# Designing a minibinder against a Bacteroidota antitoxin domain

The target is an antitoxin Xre/MbcA/ParS-like toxin-binding domain-containing protein from Bacteroidota.

Target sequence: MSKKFILEEPAIAYNILDDKDAYSLIYAIKKGIKYTFFEQLSKLGPFTSRDWSGFLHLSERSMQRYKKDGGIFGTVSSEKIVEITMLYKYGVSVFGEKQKFDSWLNIKNVALGGIKPKELLDTSFGIGLIKDELSNIEYGVLA

Starting binder, 78 residues: MSETLEQRYAGEDERVYEIAKKLQRAAASGPYAIELFLEKLGVPKDSEPYKILKEAGIDFPKLEQAQIKIMELLVEAQ

Predicted complex (target, then binder):
């Protein structure tokens, strides 16, 4: 039973966003993401607690407080959590393997101005640049 | 070096030009994008193109030169 939900990535967290329409996601974001659910989502990717504090523009101390209290993120933070998680799932689908995409995120990239792609995840504009580059790889290289 | 892909591969099949364009684009995104393209083309993993890619590592000047050399090998294998 649990073996079907225990892959290298948490099966429940991996599937949670697959069946959601846009209105369900908007509702969930407005209600706010619970820390425990964020914790499940964060296990999908290679990002540290420090990375996430940067992505969400929250101090590491604030992140620890959410963890300790079982808190619920505000709408802005919740939207970022969902946006980055969906981007990560897309990137893995383009590269076919988690390990390849994780490595790509962590290596300076000429197409992105010579910085590591993961460094762009702290703004919506930067997230857009990553989406564009993944699309270029998917449709401009692999198609 | 300042020549366009169209100038470099003038007179080649349209397929050769398209492969060259895709390989050059992948190199700008790093070695893992090149690897994905070689896999799509069915290039054997123990072949010279993969050895050249591995030797270039994550150094972008080396990756640029690697993609040119890999492309030369792909043309020769036609």
């Amino acid at each position: 039973m649990s073996k079907k939900f225990i892959l290298e990535e948490p099966a429940i967290a991996y599937n949670i966003l697959d069946d959601k329409d846009a209105y369900s996601l908007i509702y969930a974001i407005k209600k706010g993401i619970k820390y425990t659910f964020f914790e499940q989502l964060s296990k999908l990717g290679p990002f540290t607690s420090r990375d996430w504090s940067g992505f969400l523009h929250l101090s590491e101390r604030s992140m620890q407080r959410y963890k300790k209290d079982g808190g619920i993120f505000g709408t802005v933070s919740s939207e970022k959590i969902v946006e980055i998680t969906m981007l990560y799932k897309y990137g893995v689908s383009v590269f076919g393997e988690k390990q390849k995409f994780d490595s790509w995120l962590n290596i300076k990239n000429v197409a992105l101005g010579g910085i590591k792609p993961k460094e762009l995840l702290d703004t919506s504009f930067g997230i857009g640049l990553i989406k564009d580059e993944l699309s270029n790889i998917e449709y401009g290289v692999l198609a | 070096m300042s020549e366009t892909l169209e100038q470099r591969y003038a007179g080649e099949d349209e397929r050769v030009y398209e492969i060259a364009k895709k390989l050059q684009r992948a190199a700008a995104s790093g070695p893992y994008a090149i690897e994905l393209f070689l896999e799509k083309l069915g290039v054997p993993k123990d072949s010279e193109p993969y050895k050249i890619l591995k030797e270039a590592g994550i150094d972008f000047p080396k990756l640029e030169q690697a993609q040119i050399k890999i492309m030369e090998l792909l043309v020769e294998a036609q």

Every structure and binding effect described here is a computer prediction rather than a measurement.

## The faces of helices 2 and 3

What happens when E35->D shortens an acidic side chain on the binder's helix 3? Predicted binding is improved. E35 only grazes the target's K100, whereas D35 forms a salt bridge with it, presumably because the shorter side chain places its charge better. Elsewhere, binder Y32 loses contact with target F95, and binder K45 comes near the like charge of K100. This candidate becomes the parent sequence, on which further changes are made.

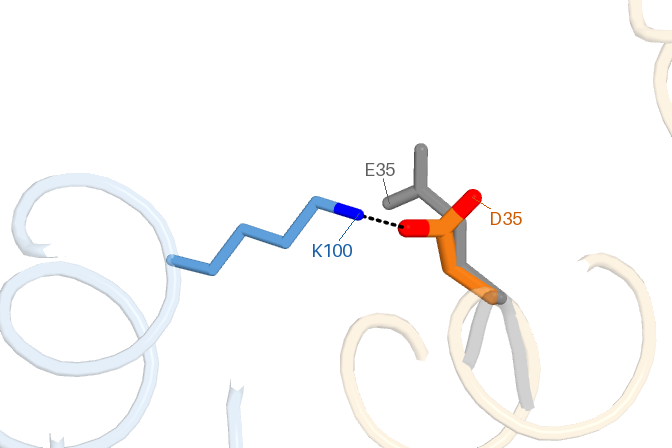
E35->D beside target K100, with the old side chain in gray, the new one in orange and the target in blue. Each close-up shows one of several predicted models, with close polar atoms joined by dashes; the description keeps to bonds found in a majority of the models.

How does A28->E, on helix 2, fare? The calculation strongly disfavors it. The backbone of A28 hydrogen bonds to that of target A111, but with glutamate the binder has no reliable placement. A negative charge may be unwelcome so close to this target loop, though there are no dependable new contacts to confirm that. A28 stays.

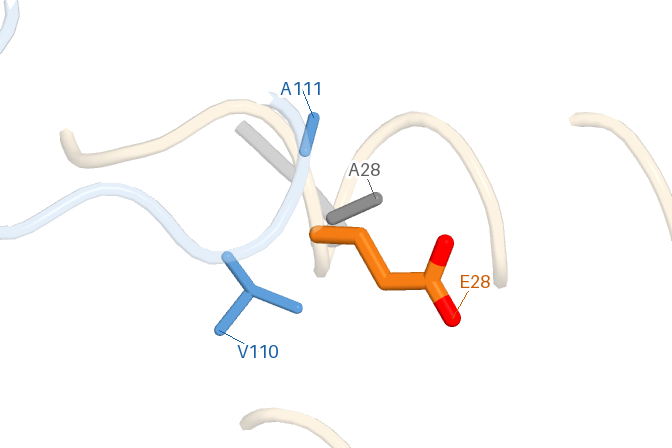
The binder's A28->E change, with target V110 and A111.

What does K22->V, earlier in the same helix, do? Predicted affinity is much lower. K22 lies against target V141 and hydrogen bonds to the backbone of A143, the last residue of the target chain. Valine offers hydrocarbon but lacks lysine's reach and charged tip, which may be why no trustworthy complex emerges. The parent sequence keeps K22.

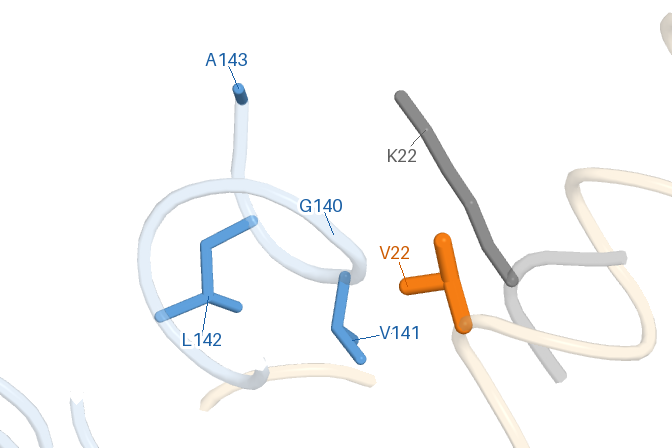
K22->V laid onto the earlier design's pose, with target G140, V141, L142 and A143.

## The loop at position 58 and the nonpolar surface

What comes of pairing K54->D in helix 4 with I58->D in the following loop? The modelled interaction gets stronger. Position 54 has no lasting contact with the target in either form, and D58 rests against target I107 just as I58 did, so the contacts do not explain the gain. The more negative binder may suit a target surface that carries K100 and K108, but neither change can be credited alone. Both join D35 in the parent sequence.

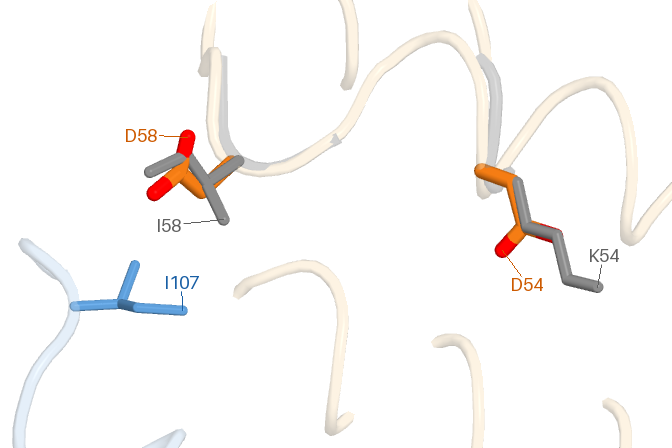
The binder's I58->D and K54->D changes, with target I107.

How does helix 3 respond to L36->F? The change is predicted to impair binding severely and is dropped. L36 nestles against the target's F95 and L142, while the phenylalanine candidate cannot be positioned with confidence. Both side chains are hydrophobic, so the likely problem is shape: a broad, rigid ring may not fit where leucine does.

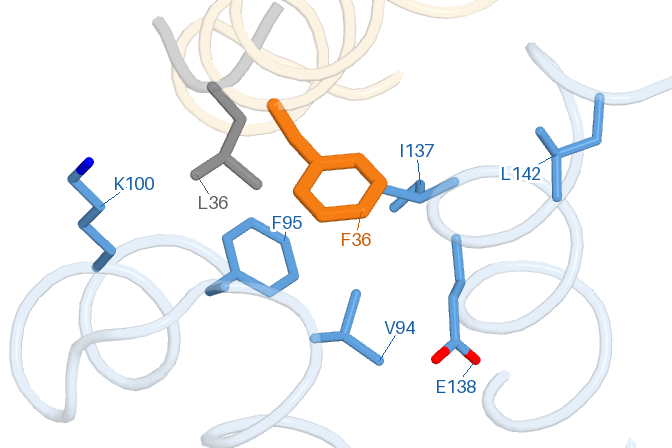
L36->F among target residues including V94, F95, I137 and L142.

What if A27->Q on helix 2 is combined with D58->I, which restores the original loop residue? Predicted binding is reduced. Neither A27 nor Q27 engages the target consistently, and position 58 touches target I107 either way. The result fits a preference for aspartate at 58, but the glutamine could also be responsible. Neither change is kept.

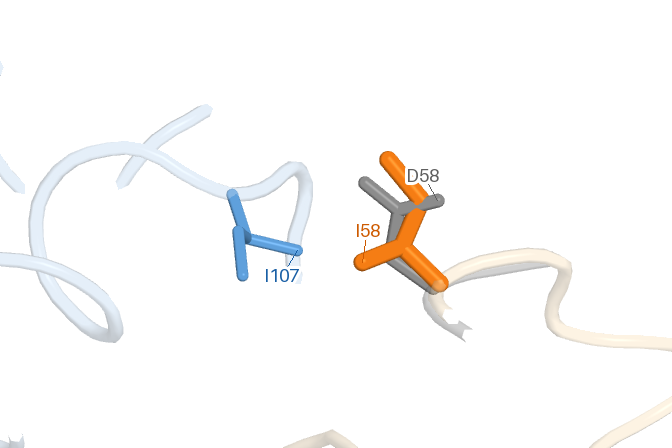
The binder's D58->I change beside target I107.

And what about D58->W on its own? The modelled interaction gets much weaker. Despite its size, tryptophan only brushes target I107, where aspartate sat against it, and binder S29 loses a hydrogen bond to target N109. The bulky ring may disturb how the binder meets this target loop. D58 remains.

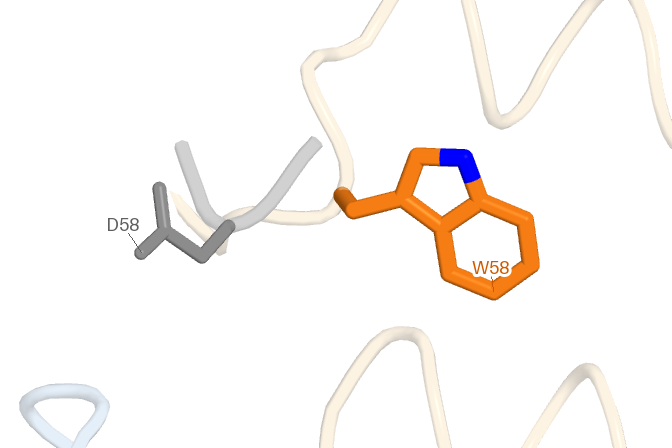
D58->W, with the old binder laid onto the new pose and no target residue near enough to draw.

## Charged residues in and around the interface

What is the effect of reversing a charge with E12->K, in the loop before helix 2? Predicted affinity is lower, so E12 is retained. Neither side chain makes steady contact with the target, leaving no direct explanation. Longer-range electrostatics or an effect on the binder's own fold are both possible.

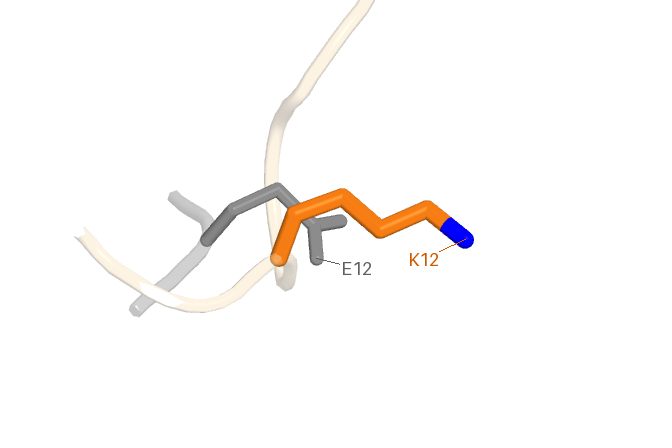
The binder's E12->K change, with no target residue close enough to appear.

How does the opposite reversal, K22->E on helix 2, turn out? It is heavily disfavored by the calculation. E22 touches target G140 and V141, but the hydrogen bond to A143 is gone, and binder R25 and A26 slip away from V141.

New contacts appear on helix 3, where binder A33 and K40 reach target I137 and binder L36 meets target V94, but they evidently do not compensate. Glutamate's charged side chain cannot donate the hydrogen bond that lysine does, which suggests that this bond helps seat helix 2. K22 stays.

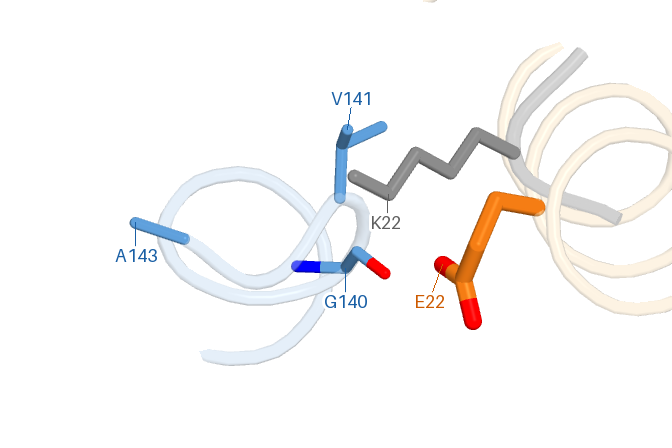
The binder's K22->E change, with target G140, V141 and A143.

What follows from K40->L on helix 3 together with D58->Q in the loop? The pair is predicted to impair binding and is set aside. K40 both leans on target L142 and hydrogen bonds to its backbone, and leucine preserves only the nonpolar contact. Q58 still touches target I107 but has no charge. Either the missing bond or the missing charge could account for the decline.

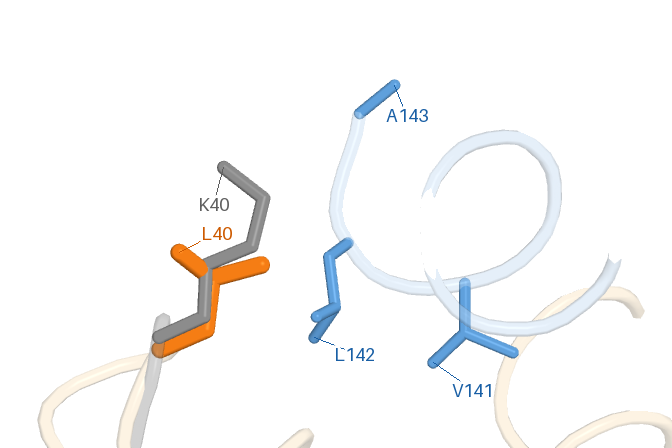
The binder's K40->L change, with target V141, L142 and A143.

What does A28->R do on helix 2? Predicted binding is essentially unchanged. R28 keeps the backbone hydrogen bond to target A111, adds another to V110 and lies against A111, yet these additions bring no clear benefit, so the parent sequence keeps alanine. Since a large arginine is tolerated, glutamate's trouble here probably has more to do with charge than with size.

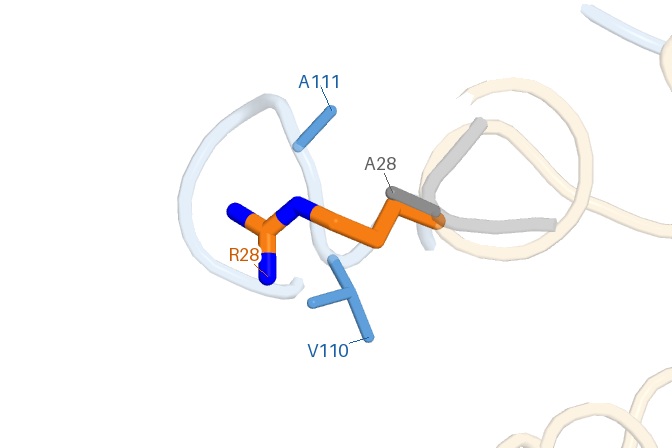
The binder's A28->R change, with target V110 and A111.

How do K22->A and R25->L act together on helix 2? Predicted affinity is far lower. In the parent sequence, R25 stretches across target N136, G140 and V141, while K22 holds V141 and A143. With both long, basic side chains replaced, the binding position becomes uncertain. The other changes at 22 suggest that losing lysine could be enough, so the share due to R25->L is unknown. Both are discarded.

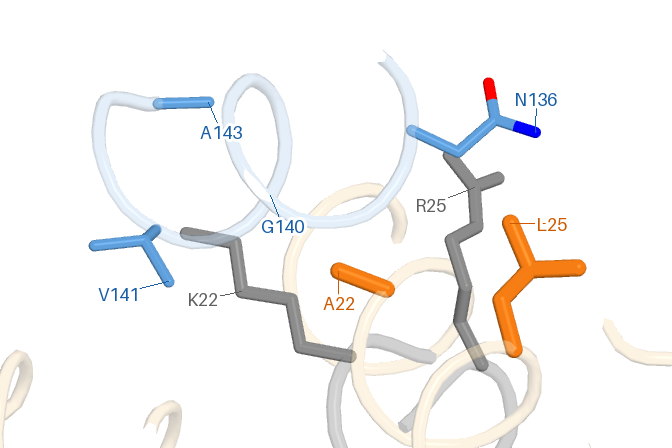
K22->A and R25->L, with target N136, G140, V141 and A143.

What about exchanging acids, with E14->D on helix 2 and D35->E on helix 3? The modelled interaction stays about as strong, and the parent sequence stands. Position 14 has no persistent target contact, while E35 trades the salt bridge with target K100 for a glancing touch. Given the earlier gain from E35->D, a loss might be expected. E14->D may offset it, or the bridge may matter less with D54 and D58 present.

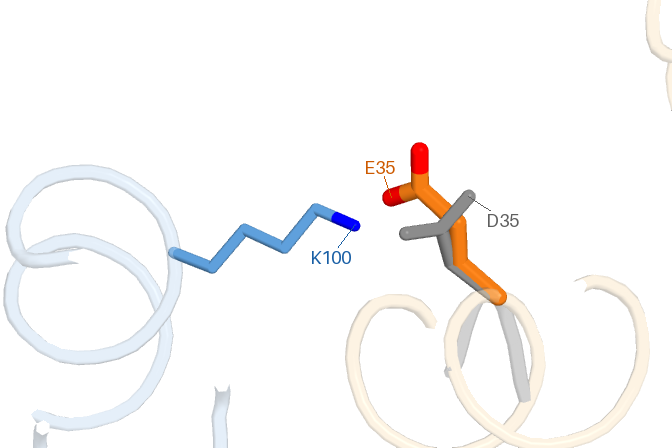
The binder's D35->E change beside target K100.

## Around the target's V141 and L142

How does F37->M on helix 3 affect the complex? Predicted binding is sharply reduced. Both side chains contact target V141, so the contacts alone do not account for the drop. A rigid aromatic ring may cover the valine better than flexible methionine, or better support the binder's own helices. F37 is kept.

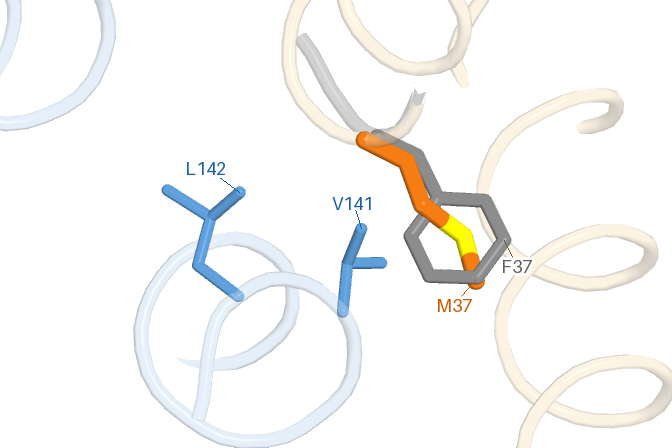
The binder's F37->M change, with target V141 and L142.

What happens when A26->L accompanies A28->R on helix 2? This candidate is disfavored by the calculation and is not carried forward. A26 sits against target V141, but L26 meets I137 instead, and the binder shifts. Binder K22 exchanges its hydrogen bond to target A143 for bonds to N136 and Y139, and binder R25 leaves target G140 and V141.

R28 retains the backbone bond to target A111. Because A28->R alone is about neutral, the likelier cause is leucine, which may be too large for the space that alanine occupies.

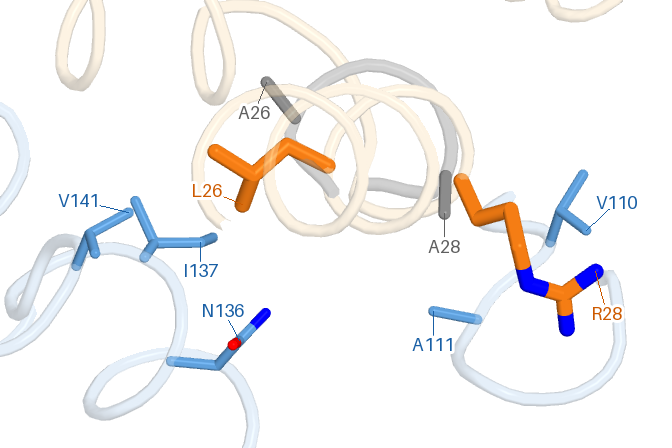
A26->L and A28->R, with target V110, A111, N136, I137 and V141.

What does an aromatic side chain do on helix 2, in K22->Y? The modelled interaction becomes far weaker, and lysine is retained. Lysine's contacts with target V141 and A143 give way to a complex with no dependable arrangement. Tyrosine can donate a hydrogen bond, so that ability alone seems insufficient. Positive charge and flexibility probably matter too.

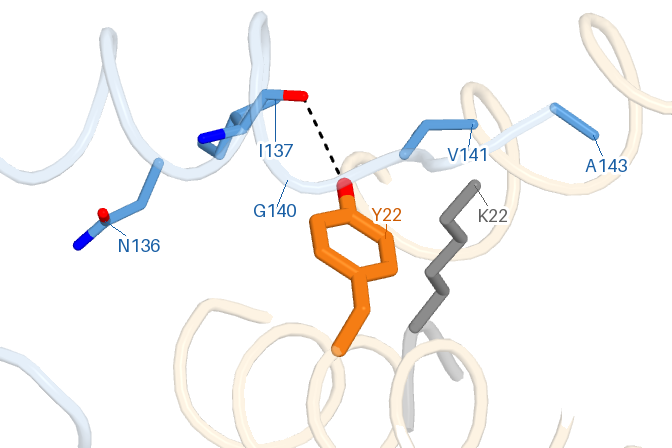
K22->Y, with target N136, I137, G140, V141 and A143.

What results from R25->A on helix 2 with K40->R on helix 3? Predicted affinity is lower, and neither change is adopted. R40 reproduces lysine's contact and hydrogen bond with target L142. A25, however, scarcely reaches target V141, where R25 covered N136, G140 and V141, and binder A26 also loses its hold on V141. That points toward the shortened side chain at 25, although neither change is tested alone.

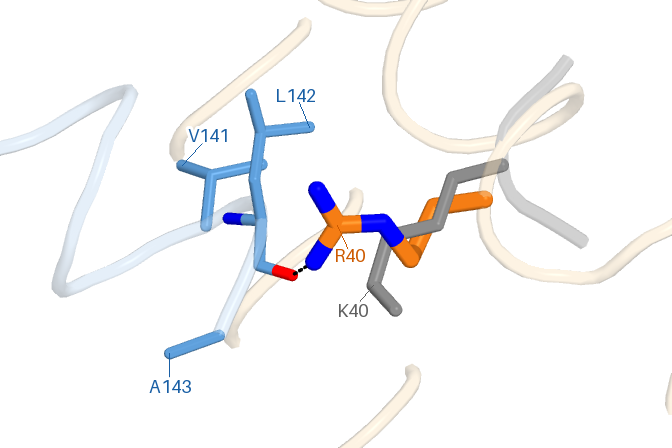
The binder's K40->R change, with target V141, L142 and A143.

## The whole interface

The best design carries E35->D, K54->D and I58->D. Its predicted binding is much improved over the start, and its interface is modelled with confidence.

Final sequence: MSETLEQRYAGEDERVYEIAKKLQRAAASGPYAIDLFLEKLGVPKDSEPYKILDEAGDDFPKLEQAQIKIMELLVEAQ

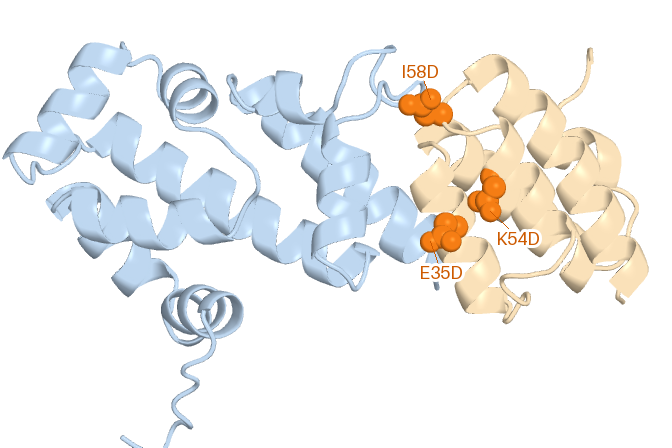
The final complex, with the target in pale blue, the binder in pale orange and side chains that differ from the start as orange spheres.

The predictions favor a binder that fits closely around the target's V141 and L142 while hydrogen bonding to the nearby backbone. On helix 2, that means lysine at 22 and probably a long side chain at 25 and a small one at 26. On helix 3, it means leucine at 36, phenylalanine at 37 and probably a long hydrogen bond donor at 40.

Along the target loop from I107 to A111, binder position 28 contributes through its backbone and accepts alanine or arginine. Binder S29 hydrogen bonds to target W104, N109 and E133, binder Y32 lies against target F95, K100, S103 and I107, and binder F60 covers target K108 to V110. None of these last three binder positions is varied, so their preferences are untested.

Around this core, the calculations lean toward acidic binder residues: D35 alongside E39 facing target K100, D54 and D58 as a pair, and E12 away from the contact surface. They disfavor replacing K22, placing glutamate at 28 or tryptophan at 58, and even the seemingly mild hydrophobic changes L36->F and F37->M.